# Variants of a minibinder against a bacterial DUF433 domain-containing protein

The target is a bacterial DUF433 domain-containing protein.

Target sequence: METTLLNRITNNPAILTGKPVIRGMRISVEQILKMLARGISHEDILEEFPLLEDDDIKACLVYAANMISHDVERA

Starting binder sequence: SGHKKRALELMKLLYLAFGEKVIDEFIKEQEEAIKNGVKSVIVLSEEGLEKFKKLYKKVKKIVAAERKAAQ

In silico complex, binder last:
């Protein structure tokens, strides 16, 4: 089933007020993107959050791309 | 700020997070999937990918200008 990456991103009102998080952990998509944007490596992120997987980082990209494509309004 | 400003901010974050190589590869994969008729929640619509690519081009210019100004 081709939805496996996005299934990693969930919204639960009890977790970070419903922000998109990774596999029910208290780790948001926004947090991971900001760490990467500051130059923190994939390895250092996985060291800080040992339960994260490489596909979780890929899921952040796909999720953000969907948000970008959905939020942009055509006339 | 409206929806366009939010999308631009998110695109800039995505660009800084992953870089050109990763995003270029993502776009190529999306174009191939659309061309092959792949229907999936992880595949953008043609319209969605077009909007994504336009913002990507804009963000590349913005970041390049910001880096030049910081030299």

All structures and binding effects described here are computed, not measured.

## 1. L14Y

Binder L14, in helix 1, rests against target L61 and A64. Swapping in L14Y is predicted to leave a much weaker binder, so the starting design stays. The tyrosine adds target A65, I68 and a hydrogen bond to the L61 backbone, but binder L10 loses target A64 and binder F18 loses target I57. The larger ring probably disturbs its neighbors' packing.

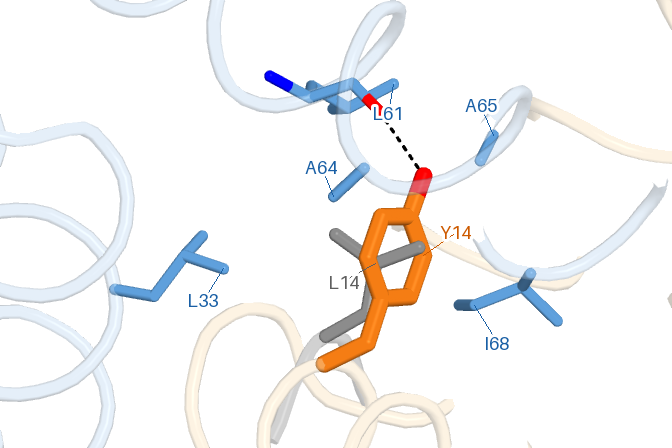
L14Y, with the old side chain in gray, the new one in orange, and target residues including L61, A64 and I68 in blue. The close-ups each come from a single predicted structure, whose polar contacts are dashed; the description keeps to bonds found in a majority of the models.

## 2. L13Y and L14I

This variant changes binder L14 together with L13, which lies against target L33 and K34. The predicted consequence is greatly weakened binding, and neither mutation is kept. No reliable bound arrangement emerges. The bulky tyrosine or the β-branched isoleucine could be responsible, and the pair cannot distinguish them.

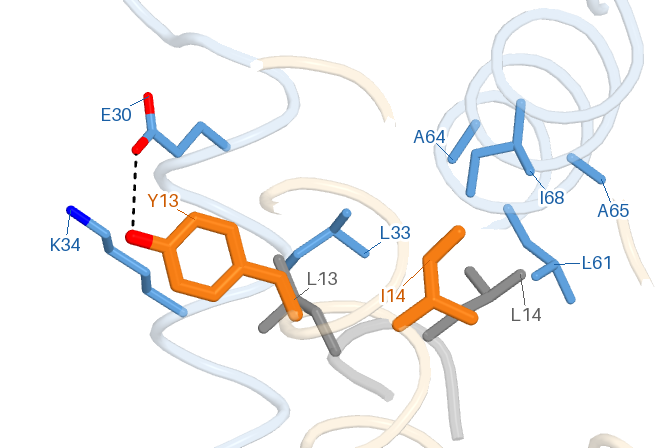
L13Y and L14I, shown with target L33, K34, L61 and A64.

## 3. F18I

Binder F18, in helix 1, sits among the hydrophobic target residues L33, L36, I57 and L61. F18I is expected to strongly disfavor complex formation and is set aside. The binder can no longer be placed with confidence. Isoleucine is also hydrophobic, so the patch seems to need the reach or flat shape of the ring.

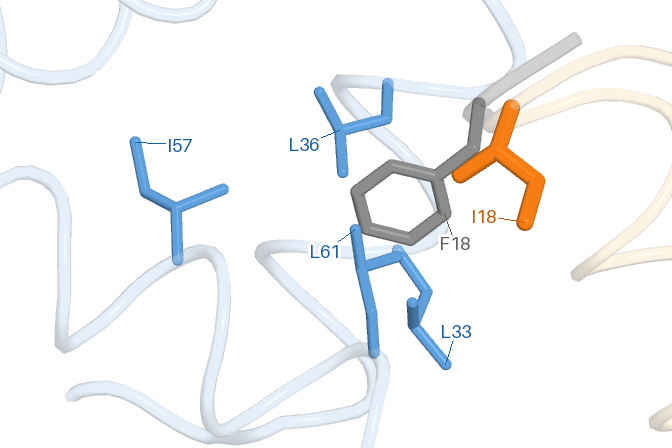
F18I, shown with target L33, L36, I57 and L61.

## 4. L13F

Phenylalanine replaces the binder leucine that contacts target L33 and K34. Where L13F is made, predicted affinity falls sharply, and leucine stays. The modelled complex is too uncertain to assign contacts. Because the side chain remains nonpolar, size or shape is the likelier problem.

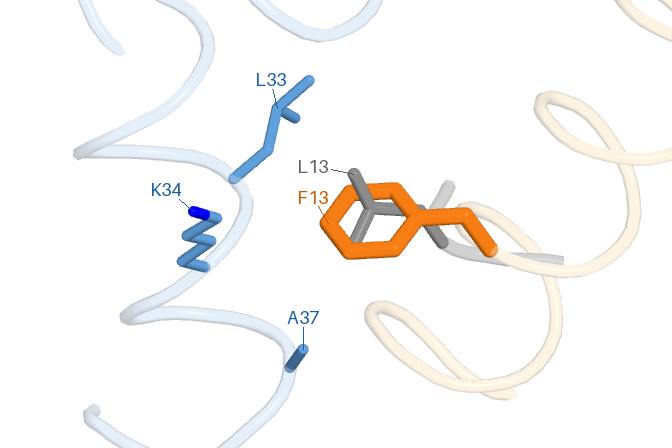
L13F, shown with target L33, K34 and A37.

## 5. L10M

Binder L10, in helix 1, meets target A64 and I68. The L10M variant brings no predicted gain or loss and is not carried forward. Methionine touches the same residues, suggesting that a flexible hydrophobic chain of similar size can do the same job.

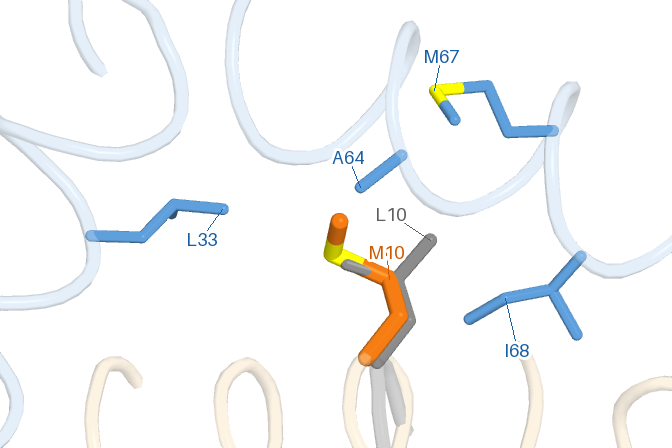
L10M, shown with target A64, M67 and I68.

## 6. F18V and K39R

Binder F18 occupies the patch around target L36 and I57, while binder K39, in a loop, only grazes target E2. Swapping in F18V and K39R is predicted to make the binder far weaker, and both are discarded. There is no dependable structure to inspect. Given F18I, loss of the ring is the probable cause, although K39R is not isolated.

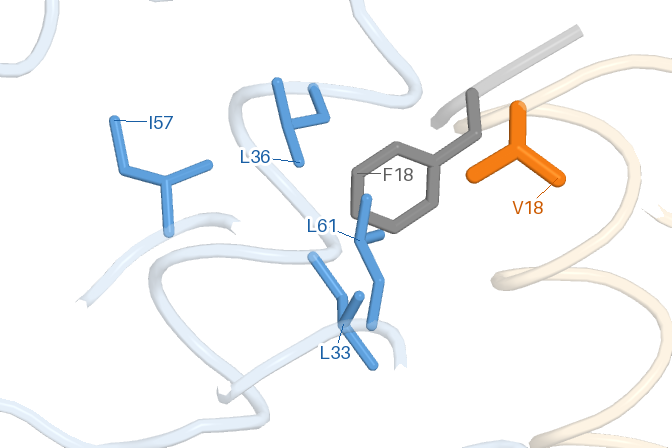
F18V, shown with target L33, L36, I57 and L61.

## 7. F18I and V22M

Replacement of the binder's F18 ring is now paired with a mutation at V22, a helix 2 residue that brushes target L61. The computed consequence is severely weakened binding, so the starting design stands. As with F18I alone, the binding mode is unresolved. A longer side chain at position 22 apparently cannot make up for the missing ring.

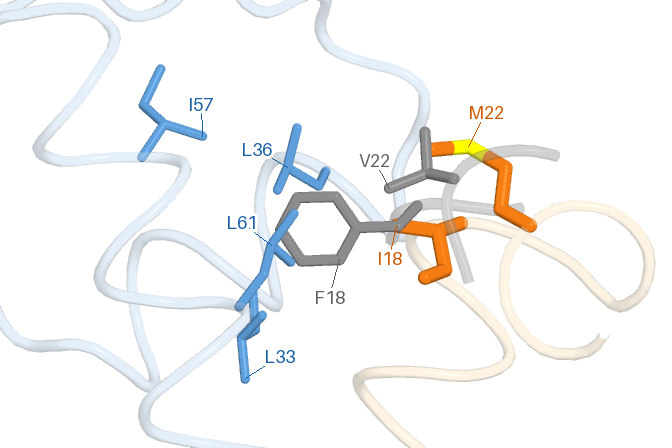
F18I and V22M, shown with target L33, L36, I57 and L61.

## 8. K51V

Binder K51, in helix 3, lies along target V72 and E73. K51V is predicted to leave complex formation essentially unaffected and is not adopted. Valine keeps the V72 contact and gives up E73, which suggests that the lysine's positive charge offers little net benefit despite the nearby glutamate.

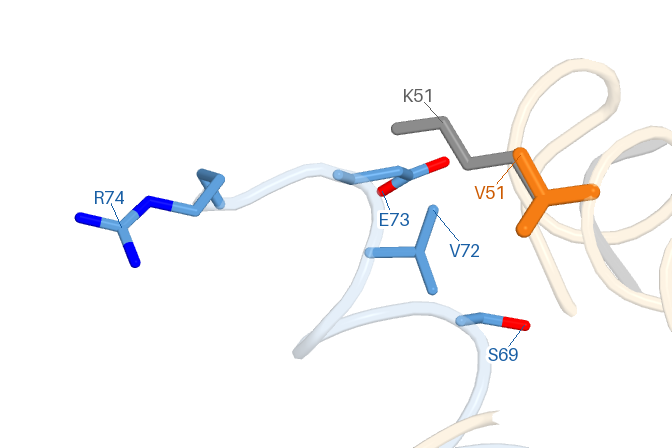
K51V, shown with target V72 and E73.

## 9. L13Y

Tyrosine replaces binder L13 beside target L33 and K34, this time with binder L14 intact. Where L13Y is made, modelled affinity drops steeply, and the mutation is rejected. No trustworthy complex is obtained. L13Y alone is thus enough to account for variant 2, and together with L13F it implies that this site accommodates aromatic rings poorly.

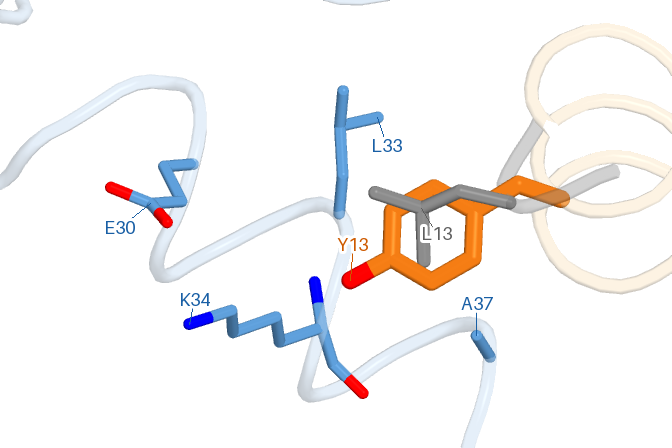
L13Y, shown with target E30, L33, K34 and A37.

## 10. H3Y

Binder H3, early in helix 1, makes only marginal contact with target D71. The H3Y variant shows neither gain nor loss in predicted binding, so histidine remains. Tyrosine settles more fully against D71, but covering a charged residue at the edge of the interface appears to be worth little.

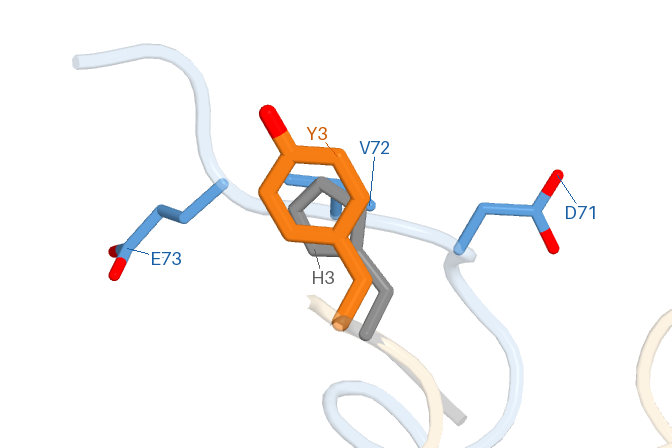
H3Y, shown with target D71, V72 and E73.

## 11. V41P

Binder V41, a loop residue, leans on target T3 and L6. Swapping in V41P is predicted to give a stronger binder, which becomes the best design so far. Proline only skims target L6 and N66, and binder S40 stops packing against target E2, so the contacts do not explain the gain. Proline restricts the backbone and may hold the loop in a shape suited to binding.

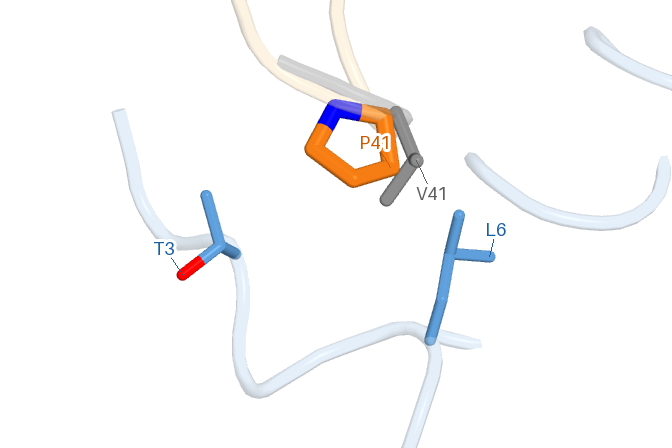
V41P, shown with target T3 and L6.

## 12. A17R

Binder A17, in helix 1, tucks its methyl group against target L33, L36 and A37. The expected consequence of A17R is much weaker binding, and the V41P design is retained. The variant has no reliable placement on the target. A long, charged side chain probably cannot fit this close, nonpolar site.

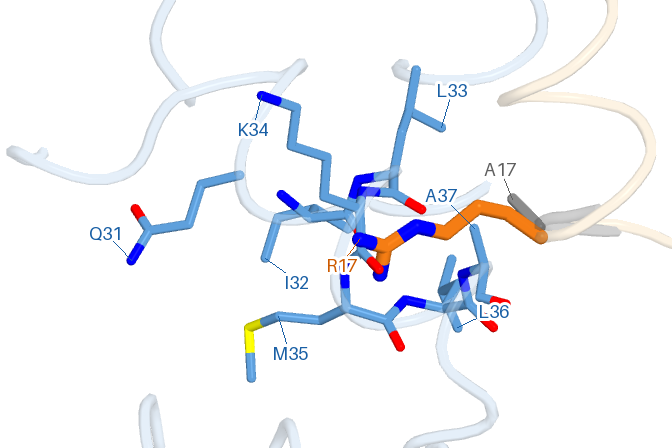
A17R laid onto the earlier design's pose, shown with target L33, L36 and A37.

## 13. L14W and I42H

Binder L14 contacts target L61 and A64, while binder I42, in the loop, touches target E2, L6 and V62. Together, L14W and I42H are predicted to disfavor complex formation, and neither is kept. Tryptophan adds target A65 and I68, whereas the new histidine packs only against target M1. Binder H3 gains target D71 and R74, but binder A17 loses target L33 and A37, and binder F18 loses target I57. As with L14Y, bulk may unsettle helix 1, though either mutation could carry the cost.

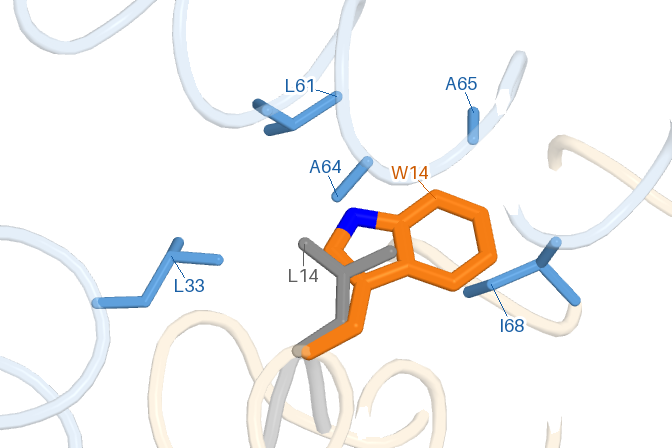
L14W, shown with target L61, A64, A65 and I68.

## 14. I42D

Aspartate replaces the binder isoleucine that meets target E2, L6 and V62. Where I42D is made, predicted affinity climbs, and the mutation joins V41P in the best design so far. D42 contacts target T4, L5 and V62 and hydrogen-bonds to the backbone of L5 and L6. These two leucines begin a target helix, so the carboxylate plausibly caps its free amide groups, which isoleucine's side chain cannot do.

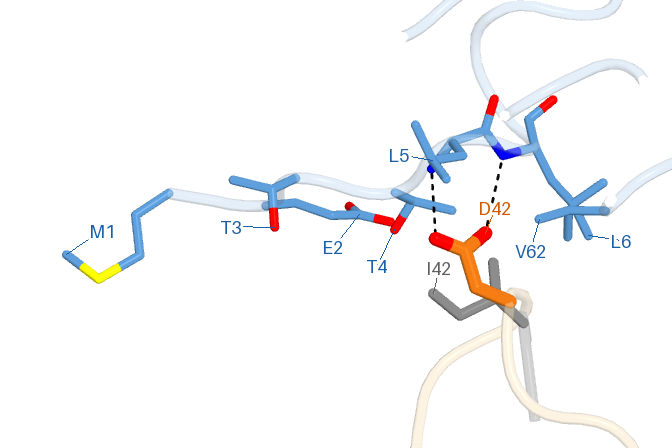
I42D, shown with target T4, L5, L6 and V62.

## 15. A7Q and K51Q

Binder A7, in helix 1, scarcely reaches target I68, and binder K51 rests on target V72 and E73. The A7Q and K51Q variant yields no computed gain or loss and is not taken further. Q7 packs against target I68 and hydrogen-bonds to the backbone of I68 and H70, while Q51 shifts to target S69. The new bonds may merely repay the cost of displacing water, or the mutations may offset each other.

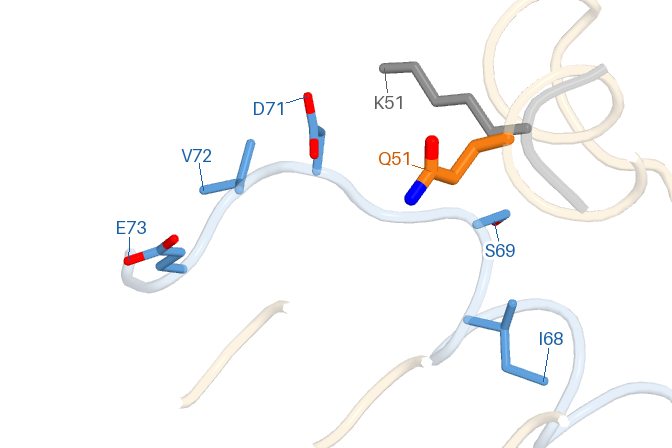
K51Q, shown with target S69, V72 and E73.

## 16. A17Y

Tyrosine replaces the small binder alanine facing target L33, L36 and A37. Swapping in A17Y is expected to leave a far weaker binder, so alanine stays. The ring touches target L36, A37 and I57, but binder L13 and F18 both lose target L33, and binder L16 loses target A37. Like A17R, this suggests that helix 1 needs a small residue here to sit close to the target.

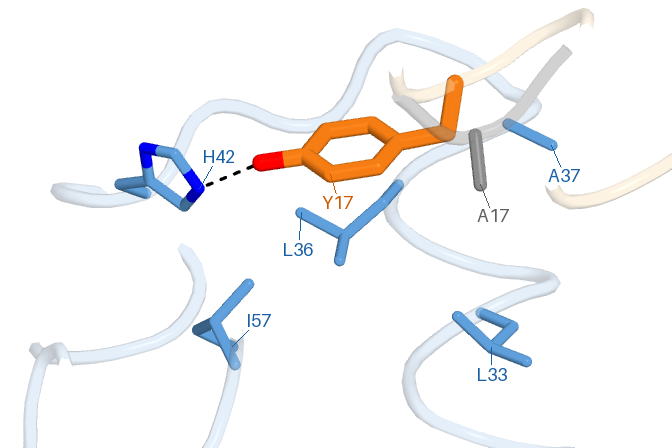
A17Y, shown with target L33, L36, A37 and I57.

## 17. V22E and K51G

Binder V22 lightly touches target L61, and binder K51 contacts target V72 and E73. The predicted consequence of V22E with K51G is strengthened binding, and both are kept. E22 hydrogen-bonds to target H42, while G51 hardly meets V72. Target D71 also gains packing from binder H3 and a salt bridge with binder R6. The new hydrogen bond is a plausible contributor, since other variants at position 51 are neutral, but neither mutation is tested alone.

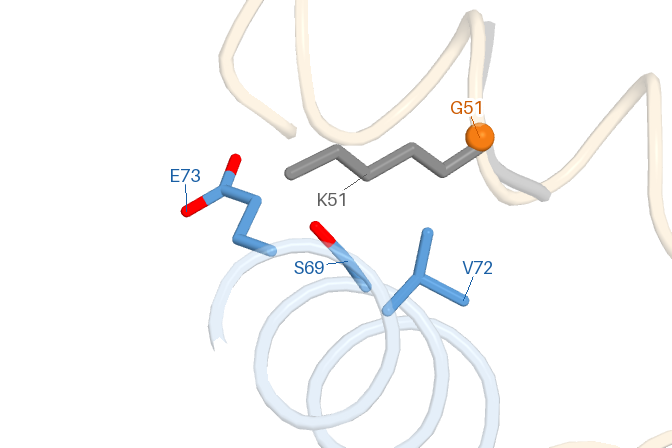
K51G, shown with target S69, V72 and E73.

## Final design and target preferences

The best design overall carries V22E, V41P, I42D and K51G, and is predicted to bind far better than the start, with a confidently modelled interface.

Final binder sequence: SGHKKRALELMKLLYLAFGEKEIDEFIKEQEEAIKNGVKSPDVLSEEGLEGFKKLYKKVKKIVAAERKAAQ

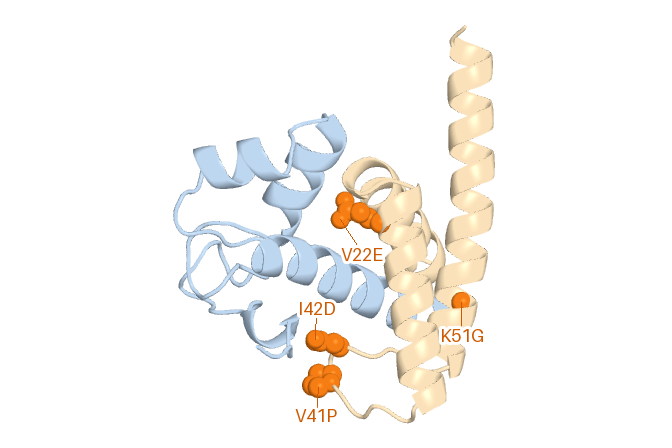
The final complex, with the target in pale blue, the binder in pale orange and side chains that differ from the start as orange spheres.

The predictions favor a closely fitted hydrophobic face on binder helix 1: leucine at 13 against target L33 and K34, leucine at 14 against target L61 and A64, alanine at 17 against target L33, L36 and A37, and phenylalanine at 18 reaching target I57 and L61. Binder position 10 accepts leucine or methionine. Binder M11, F26 and F52 extend the nonpolar surface toward target A65 and I68, although they are not varied.

Around this core, the predictions favor proline at binder position 41 and aspartate at 42, where it can bond to the backbone of target L5 and L6. Glutamate at binder position 22, facing target H42, is favored in combination with glycine at 51. The predictions argue against aromatic rings at binder positions 13 and 14, large residues at 17 and smaller branched residues at 18, even where the replacement makes new contacts of its own.